# Antibody Fv variants against a Stenotrophomonas helix-turn-helix protein

The target was a helix-turn-helix domain-containing protein from Stenotrophomonas.

Target sequence: MLTEFGKALRKLRIDFSLTLGGLGELLGVSAAFLSAVETGRKPVPSNLLAKLQSQLPIGQETLRSLEVAAAKQMNEVVVGLGSQRNDRARELAVAFARRFDTMDAEEVEKMFAQLDKLK

Starting Fv, numbered sequentially along each chain: VH: EVQLVQSGAEVKKPGSSVKVSCKASGGSLRRSAISWVRQAPGQGLEWMGGIFPIRDITNYAQKFQGRVTITADESTSTAYMELSSLRSEDTAVYYCARLYFGSSPTYHLFFSWGQGTLVTVSS VL: NFMLTQPHSVSESPGKTVTISCTRSSGSIGSNNVYWYQQRPGSAPTTVIYRDNERPSGVPDRFSGSIDSSSNSASLTISGLKTEDEADYYCQSHESGLFNMVFGGGTKLTVL

Structure prediction before any mutation:
């Protein structure tokens, strides 16, 4: 049985005429690992979506749908700070990461509302 | 940076075949998707087909199905396009274009184009 | 199984800004990346925009690309037009597979 992300990833493979082995070679992972991700036996690696975007000409709509599906099957999300020159923004990222694990449902909805206001 | 060097211009008679080569420098041909695109005089770009060696897959535009054969030789880093049963309307410049899938995350997926090969079909 | 439609020609004066449209007939323009190519007479095409809005090294920042989901189109915008920008411009996207290219019909840009 495929997870929500597993169904999306399989559709992507079919749309680009890729086997599990072919996609694995592009992503630097085994076909067995990808099969485990598709069936939910393994989490989605934090860097998988970035690798997909770098190796395939997927558009922003496709990438966004993959991100939504992947979020339900990830153990971590990585926020890169190397390109951020604003010290307060870098502090915000660290503070957010520290507090994320203890956010309750009400706090999560408040954060979504704030993100929606940004655009 | 990838350079694509194509074989030289050819003059062919109707009914014959032509085989154009496209040699890639830099990176493995195995990790390249190679497309063939032609342009008749005064006309736009027309996709003919392509090859992706990592999965041993070729696809051809419906218009050329049965007349075009696209192959790759990884040992020489060269792709080939052969068009058979040539007609006068096949007179065009033939381009190869390459997407390269490097192992470094800093590689970018954009096509690099060969210089083009003029194929003239005349009696 | 879609088409990309471009205007046949556009013209504008040096120093001004021009926008060339590329409308997708079916399916979403945002599903796969859009590329833009510049072709001068007698020359091979060169990539000026890839991944919708990225520029290869050496392409001036006055070239920009965008996607508009509401009109199902992509656009190439060239600001600060120079006479050397006079060329044919093609948009391109992918149909099934990595190398199945779909080209727009091309737009002749004249810089008056």
């Amino acid at each position: 049985m495929l997870t929500e992300f597993g169904k999306a990833l399989r559709k992507l493979r079919i749309d680009f005429s890729l086997t599990l082995g072919g996609l694995g070679e592009l992503l630097g992972v085994s076909a067995a690992f990808l099969s485990a991700v598709e069936t939910g036996r393994k989490p989605v690696p934090s860097n998988l979506l970035a690798k997909l975007q770098s190796q395939l000409p997927i558009g922003q709509e496709t990438l966004r749908s993959l991100e939504v599906a992947a979020a339900k099957q990830m153990n971590e999300v990585v926020v890169g700070l190397g390109s951020q020159r604003n010290d307060r923004a870098r502090e915000l990222a660290v503070a957010f990461a520290r507090r994320f694990d203890t956010m309750d449902a009400e706090e999560v909805e408040k954060m979504f509302a704030q993100l929606d206001k940004l655009k | 940076e990838v350079q694509l060097v194509q074989s030289g211009a050819e003059v062919k008679k109707p009914g014959s075949s032509v085989k154009v080569s496209c040699k890639a420098s830099g990176g493995s041909l195995r990790r390249s998707a190679i497309s063939w695109v032609r342009q008749a005089p005064g006309q736009g770009l027309e996709w003919m087909g392509g090859i992706f060696p990592i999965r041993d897959i070729t696809n051809y535009a419906q218009k050329f199905q049965g007349r075009v054969t696209i192959t790759a030789d990884e040992s020489t880093s060269t792709a080939y396009m052969e068009l058979s049963s040539l007609r006068s309307e096949d007179t065009a410049v033939y381009y190869c274009a390459r997407l390269y899938f490097g192992s470094s995350p800093t590689y970018h997926l954009f096509f690099s184009w060969g210089q083009g090969t003029l194929v003239t079909v005349s009696s | 199984n879609f088409m990309l439609t471009q205007p046949h020609s556009v013209s504008e004066s040096p120093g001004k800004t021009v926008t060339i449209s590329c409308t997708r007939s079916s399916g979403s323009i945002g599903s796969n990346n859009v590329y833009w190519y510049q072709q001068r007479p007698g020359s091979a095409p060169t990539t000026v925009i890839y991944r919708d809005n990225e520029r290869p090294s050496g392409v001036p920042d006055r070239f920009s690309g965008s996607i508009d989901s509401s009109s199902n189109s992509a656009s190439l915008t060239i600001s600060g037009l120079k006479t050397e920008d006079e060329a044919d411009y093609y948009c391109q996207s992918h149909e099934s597979g990595l190398f199945n290219m779909v080209f727009g019909g091309g737009t002749k840009l004249t810089v008056l």

All structures and outcomes were computed, and none was measured.

(1) The first candidate combined heavy-chain R30Y and light-chain G97K. Arg30 had formed a salt bridge with target Glu25, and Gly97 a backbone hydrogen bond with target Asp15. Predicted affinity was essentially unchanged, and the starting Fv remained the working design. Tyr30 hydrogen-bonded to Glu25, perhaps compensating for the salt bridge, while Lys97 only grazed the target.

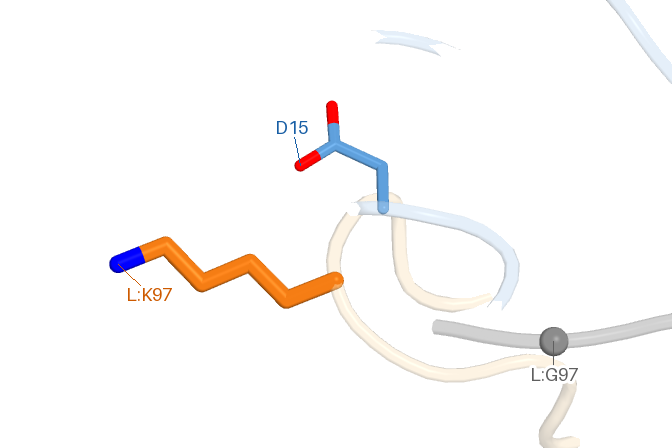
Light-chain G97K near target Asp15, with the old binder superposed on the new pose (old side chain gray, new orange, target blue). Each close-up shows one of several predicted models, with close polar atoms joined by dashes; a bond that most other predictions lack is treated as absent in the text.

(2) Heavy-chain I54K and light-chain N32H replaced an isoleucine lying against target Glu25 and an asparagine with only glancing contacts. Predicted affinity held level, and neither was kept. His32 reached target Asp15 and Phe16. Lys54 gained a salt bridge to Glu25 as heavy-chain Arg30 lost its own, suggesting an even exchange.

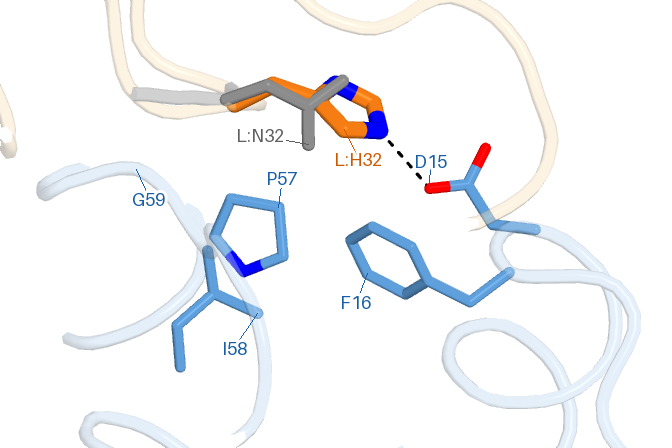
Light-chain N32H near target Asp15, Phe16 and Pro57.

(3) Light-chain G30N, N33W and R51H altered residues hydrogen-bonded to the target backbone, respectively at Gln60 and Glu61, at Pro57 and Ile58, and at Gln53. Predicted affinity fell, and the candidate was dropped. No reliable pose emerged, although tryptophan may have been too bulky so near the target loop.

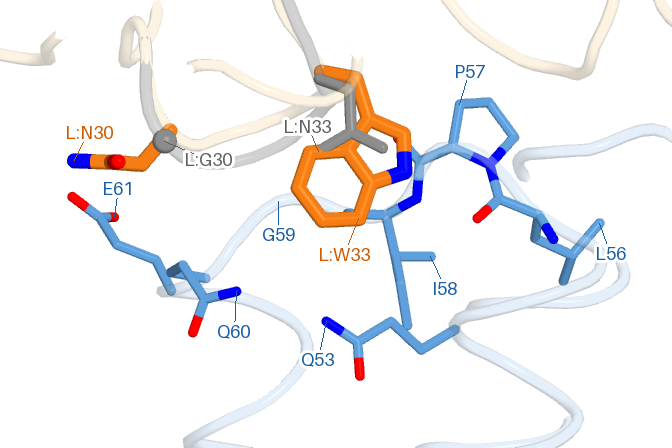
Light-chain N33W and G30N, superposed on the earlier pose, near target Gln53 and Leu56 to Glu61.

(4) Heavy-chain R31Q and R55E accompanied light-chain N33Q. Both arginines had only brushed the target, whereas Asn33 hydrogen-bonded to its Pro57 and Ile58. Predicted affinity rose sharply, making this the working design. Gln33 kept those bonds, and Gln31 remained peripheral. Glu55 settled against target Leu18 and Thr19, hydrogen-bonding to the Thr19 side chain and the backbone of Thr19 and Gly22. Carboxylates suit the exposed backbone amides at the start of a helix, a plausible source of the gain, though no replacement was isolated.

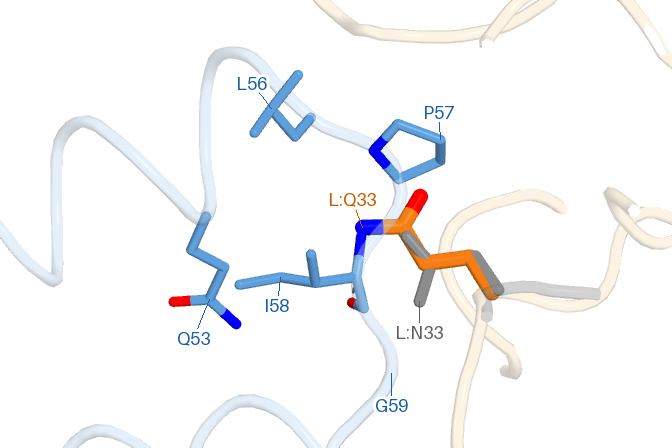
Light-chain N33Q near target Pro57 and Ile58.

(5) Heavy-chain F101L alone changed a residue resting on target Leu26. A rise in predicted affinity followed, and the replacement was kept. Leu101 retained that contact and hydrogen-bonded through its backbone to target Gln55, while heavy-chain Arg30 and Gln31 gained packing against target Glu25 and Leu26. The smaller side chain probably allowed a closer fit to this helix.

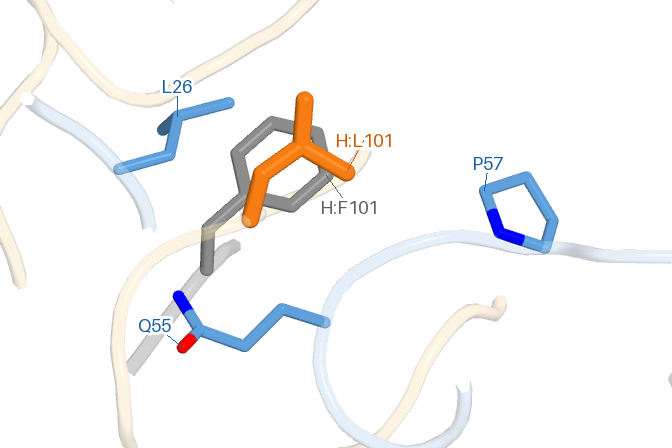
Heavy-chain F101L near target Leu26, Gln55 and Pro57.

(6) Heavy-chain E55P was paired with light-chain Q33Y. Glu55 had bonded to target Thr19 and Gly22, and Gln33 had contacted target Pro57 and Ile58. Predicted affinity fell steeply, so the working design stood. The complex could not be modelled with confidence, but proline cannot supply glutamate's side-chain hydrogen bonds, which probably contributed.

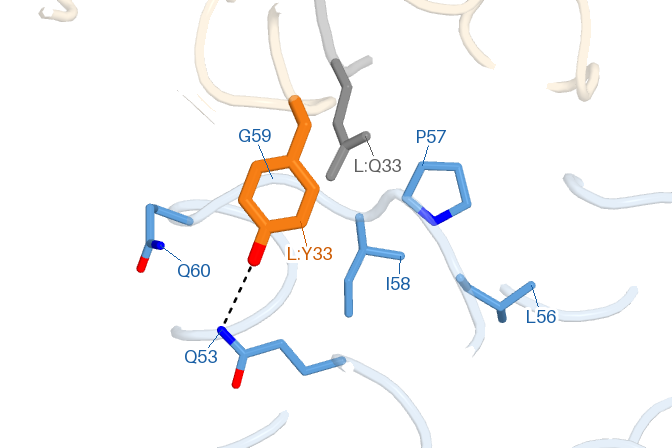
Light-chain Q33Y near target Pro57, Ile58 and Gly59.

(7) This candidate carried heavy-chain I54Y and L109W with light-chain H94I. Ile54 had touched target Gly22, Glu25 and Leu26, Leu109 had spanned target Ser54 to Pro57, and His94 had lacked a steady partner. A large fall in predicted affinity excluded it. Ile94 reached Pro57, but Tyr54 lost Leu26, Trp109 retained only Gln55, and the heavy-chain Arg30 salt bridge disappeared. The larger rings may have fitted poorly.

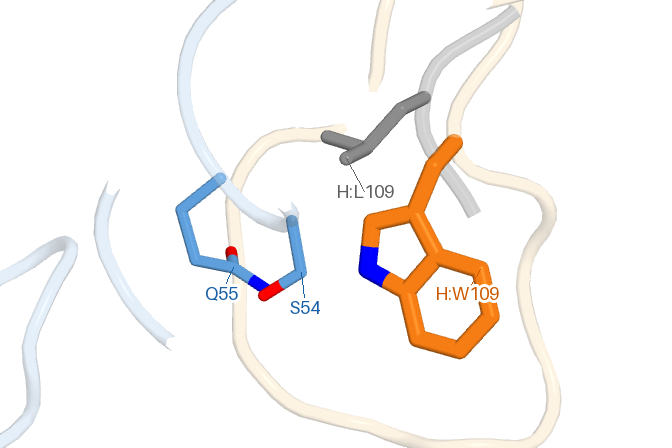
Heavy-chain L109W near target Ser54 and Gln55, with the old binder superposed on the new pose.

(8) Heavy-chain F52L replaced a ring lying against target Leu18, and light-chain Q33N restored the starting residue where glutamine had contacted target Pro57 and Ile58. Predicted affinity rose, and both entered the working design. Asn33 kept the Pro57 packing and Ile58 hydrogen bond, Leu52 scarcely met the target, and light-chain Ile67 reached target Gln60. These contacts did not clearly explain the gain.

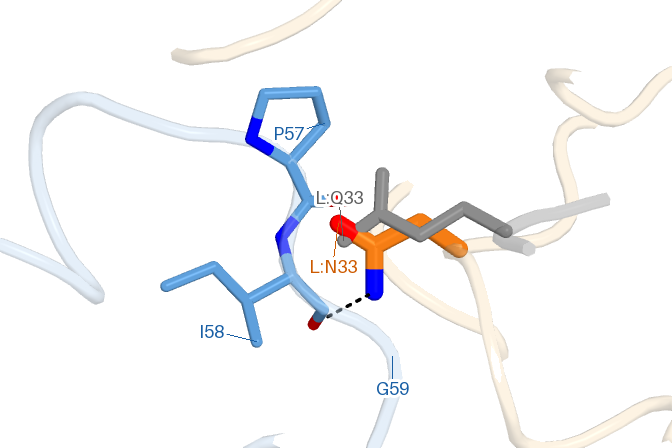
Light-chain Q33N near target Pro57, Ile58 and Gly59.

(9) Heavy-chain E55D came with light-chain R51K and L98N. Glu55 had bonded to target Thr19 and Gly22, and Arg51 to target Gln53, while Leu98 had covered target Phe16, Leu18, Leu56 and Pro57. Predicted affinity fell greatly, and all three were discarded. No dependable pose was obtained, but polar asparagine would be expected to suit that hydrophobic patch poorly.

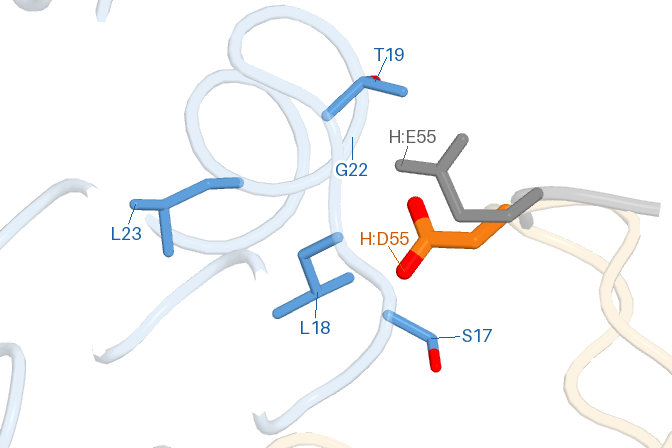
Heavy-chain E55D, superposed on the earlier pose, near target Thr19 and Gly22.

(10) Heavy-chain E55Q removed the charge from the residue contacting target Leu18, Thr19 and Gly22. Predicted affinity hardly moved, and glutamate stayed. Gln55 made the same contacts, suggesting that reach and hydrogen bonding mattered more than charge.

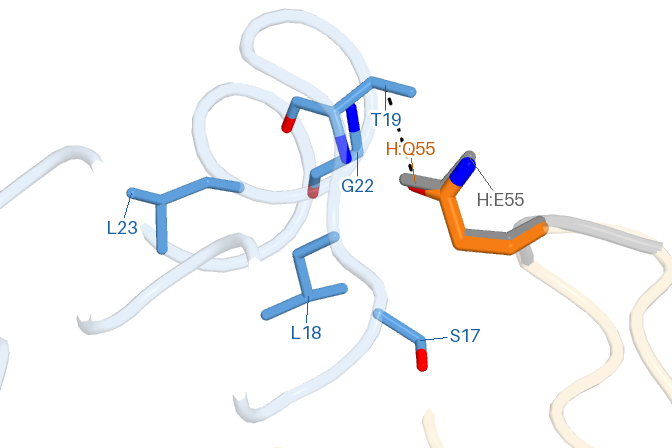
Heavy-chain E55Q near target Leu18, Thr19 and Gly22.

(11) Heavy-chain E55D shortened that same residue, while light-chain N32G removed a side chain skimming target Phe16, Pro57 and Gly59. The pair was set aside after predicted affinity fell. Asp55 held target Thr19 but lost Leu18 and Gly22, consistent with insufficient reach, although Gly32 may also have contributed.

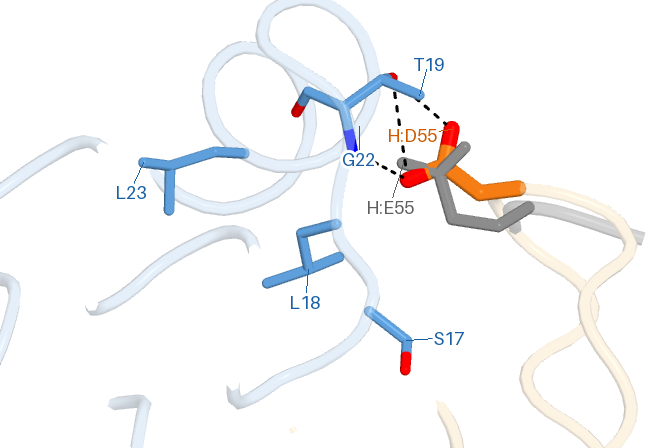
Heavy-chain E55D near target Leu18, Thr19 and Gly22.

(12) Heavy-chain I54L joined light-chain G30R and L98I. On the target, Ile54 had touched Gly22, Glu25 and Leu26, Gly30 had bonded to Gln60 and Glu61, and Leu98 had covered the patch around Phe16. Predicted affinity fell, and none was retained. Leu54 and Arg30 preserved their predecessors' contacts, but Ile98 lost target Leu18 and Leu56, making its altered branching a likely cause.

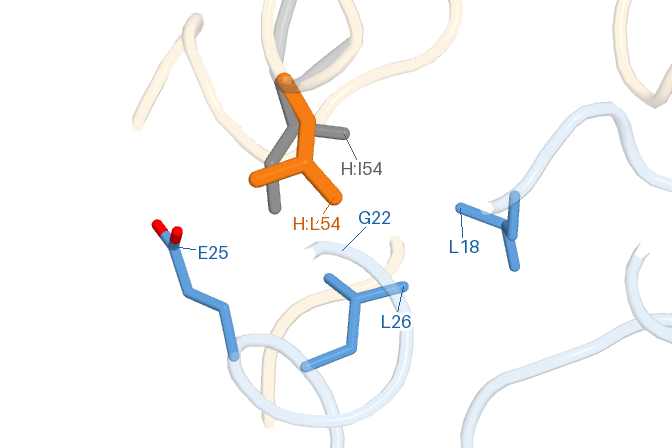
Heavy-chain I54L near target Gly22, Glu25 and Leu26.

(13) Heavy-chain L52I was combined with light-chain S28N and S31T. Leu52 had made only marginal contact, whereas Ser28 had hydrogen-bonded to target Glu61, and the Ser31 backbone to target Gly59 and Thr62. The fall in predicted affinity was large, leaving the working design in place. Without a trustworthy pose, crowding at the serine positions remained a conjecture.

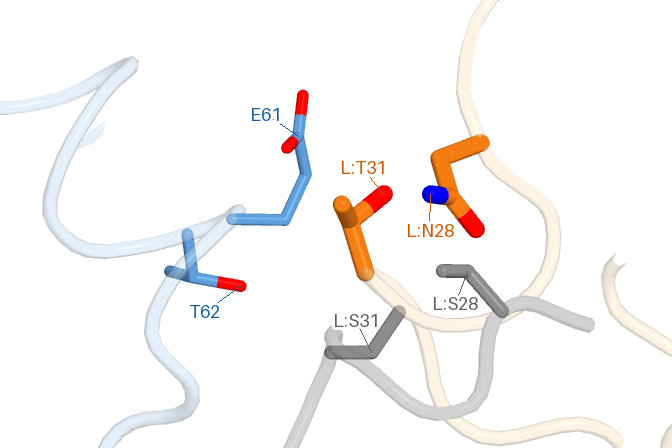
Light-chain S31T and S28N near target Glu61 and Thr62.

(14) Heavy-chain E55R and L109I changed the partner of target Thr19 and Gly22 and a leucine lying along target Ser54 to Leu56. Predicted affinity fell sharply, and both were rejected. The pose was uncertain. Arg55 had made little contact in the starting Fv, so lost hydrogen bonds were plausible, but Ile109 could have shared responsibility.

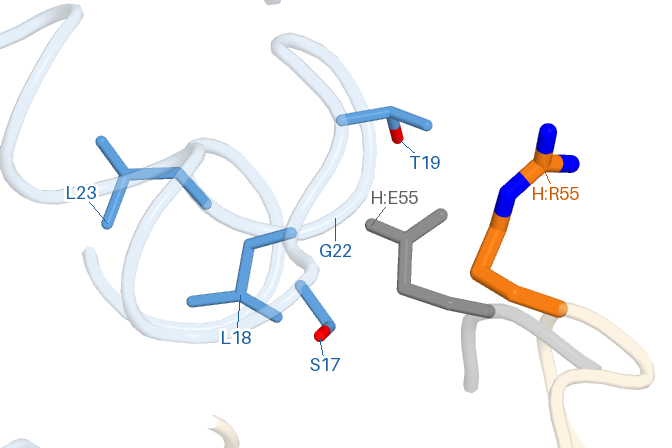
Heavy-chain E55R near target Leu18, Thr19 and Gly22.

(15) Heavy-chain E55P, this time alone, replaced the glutamate bonded to target Thr19 and Gly22. Predicted affinity fell steeply, and Glu55 was retained. Although no reliable structure resulted, proline by itself sufficed for a large loss, presumably by removing hydrogen bonds or constraining the loop.

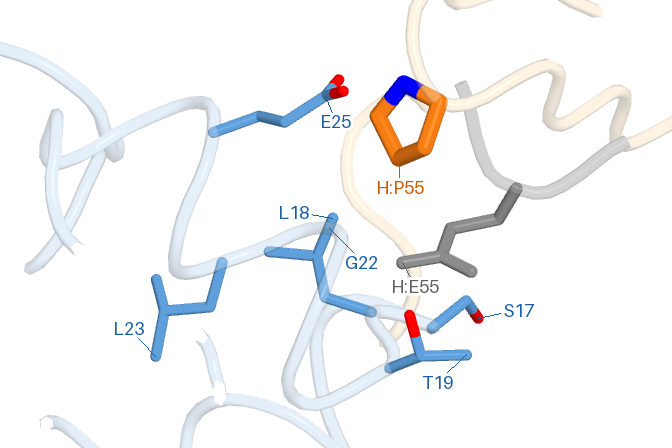
Heavy-chain E55P near target Thr19, Gly22 and Glu25.

(16) Heavy-chain I54V and S103N accompanied light-chain H94F. On the target, Ile54 had contacted Gly22, Glu25 and Leu26, Ser103 had grazed Leu26 and Gln55, and His94 had rested on Pro57. With predicted affinity about the same, none was adopted. Val54 kept only Glu25, Asn103 stayed peripheral, and Phe94 kept Pro57. New contacts elsewhere, including heavy-chain Leu52 with target Leu18, may have offset the losses.

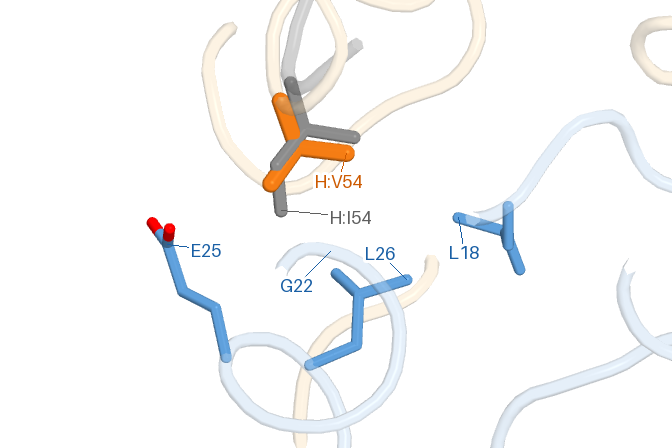
Heavy-chain I54V near target Gly22, Glu25 and Leu26.

(17) Heavy-chain Q31F, E55N and L101Y were made together. Gln31 and Leu101 had both touched target Leu26, Leu101 had also bonded to target Gln55, and Glu55 to target Thr19 and Gly22. Predicted affinity fell greatly, and the candidate was dropped. Phe31 had no steady contact, Asn55 bonded only to the backbone of target Ser17, and Tyr101 lost the Gln55 bond. Any of these losses could have contributed.

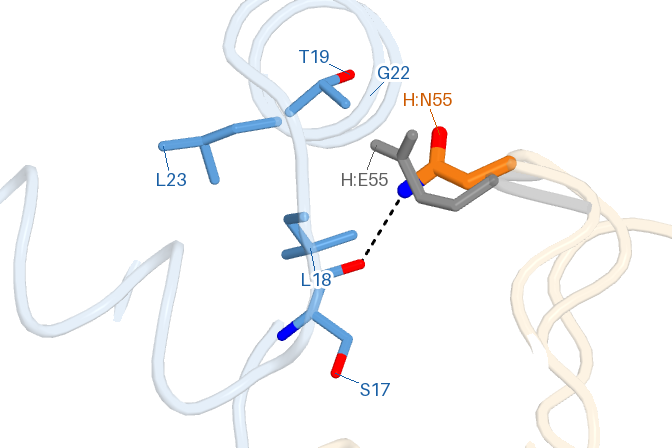
Heavy-chain E55N near target Ser17, Thr19 and Gly22.

The best design overall was candidate 8, carrying heavy-chain R31Q, F52L, R55E and F101L with the starting light chain. Its interface was confidently modelled, and its predicted affinity stood far above that of the starting Fv.

Final sequence: VH: EVQLVQSGAEVKKPGSSVKVSCKASGGSLRQSAISWVRQAPGQGLEWMGGILPIEDITNYAQKFQGRVTITADESTSTAYMELSSLRSEDTAVYYCARLYLGSSPTYHLFFSWGQGTLVTVSS VL: NFMLTQPHSVSESPGKTVTISCTRSSGSIGSNNVYWYQQRPGSAPTTVIYRDNERPSGVPDRFSGSIDSSSNSASLTISGLKTEDEADYYCQSHESGLFNMVFGGGTKLTVL

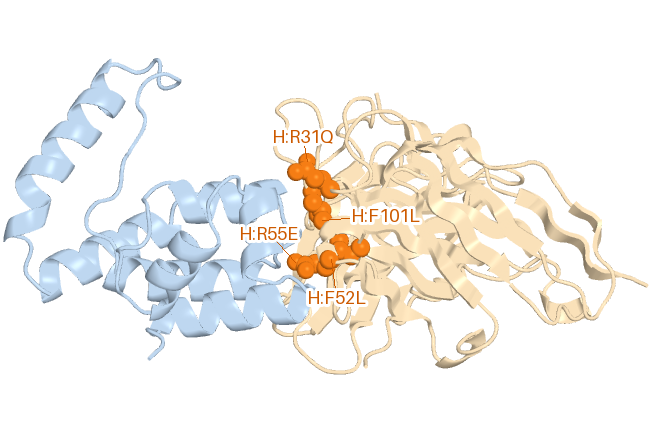
The final complex, with the target pale blue, the binder pale orange and side chains differing from the start as orange spheres.

In the heavy chain, the predictions favored glutamate or glutamine at position 55, long enough to hydrogen-bond to both target Thr19 and Gly22. They preferred leucine to phenylalanine at 101, against target Leu26. Aliphatic Ile54 and Leu109 supplied further packing, and Arg30 paired with target Glu25.

In the light chain, the favored design placed Leu98 on the hydrophobic patch of target Phe16, Leu18, Leu56 and Pro57. The compact residues Ser28, Gly30, Ser31 and Asn33 hydrogen-bonded along target Pro57 to Thr62, largely through backbone atoms.

The predictions argued most directly against proline at heavy-chain 55. Less certainly, because they appeared only in combinations, the choices to avoid included aspartate, asparagine or arginine there, large rings at heavy-chain 54 and 109 or light-chain 33, larger residues at light-chain 28, 30 and 31, and asparagine or isoleucine at light-chain 98.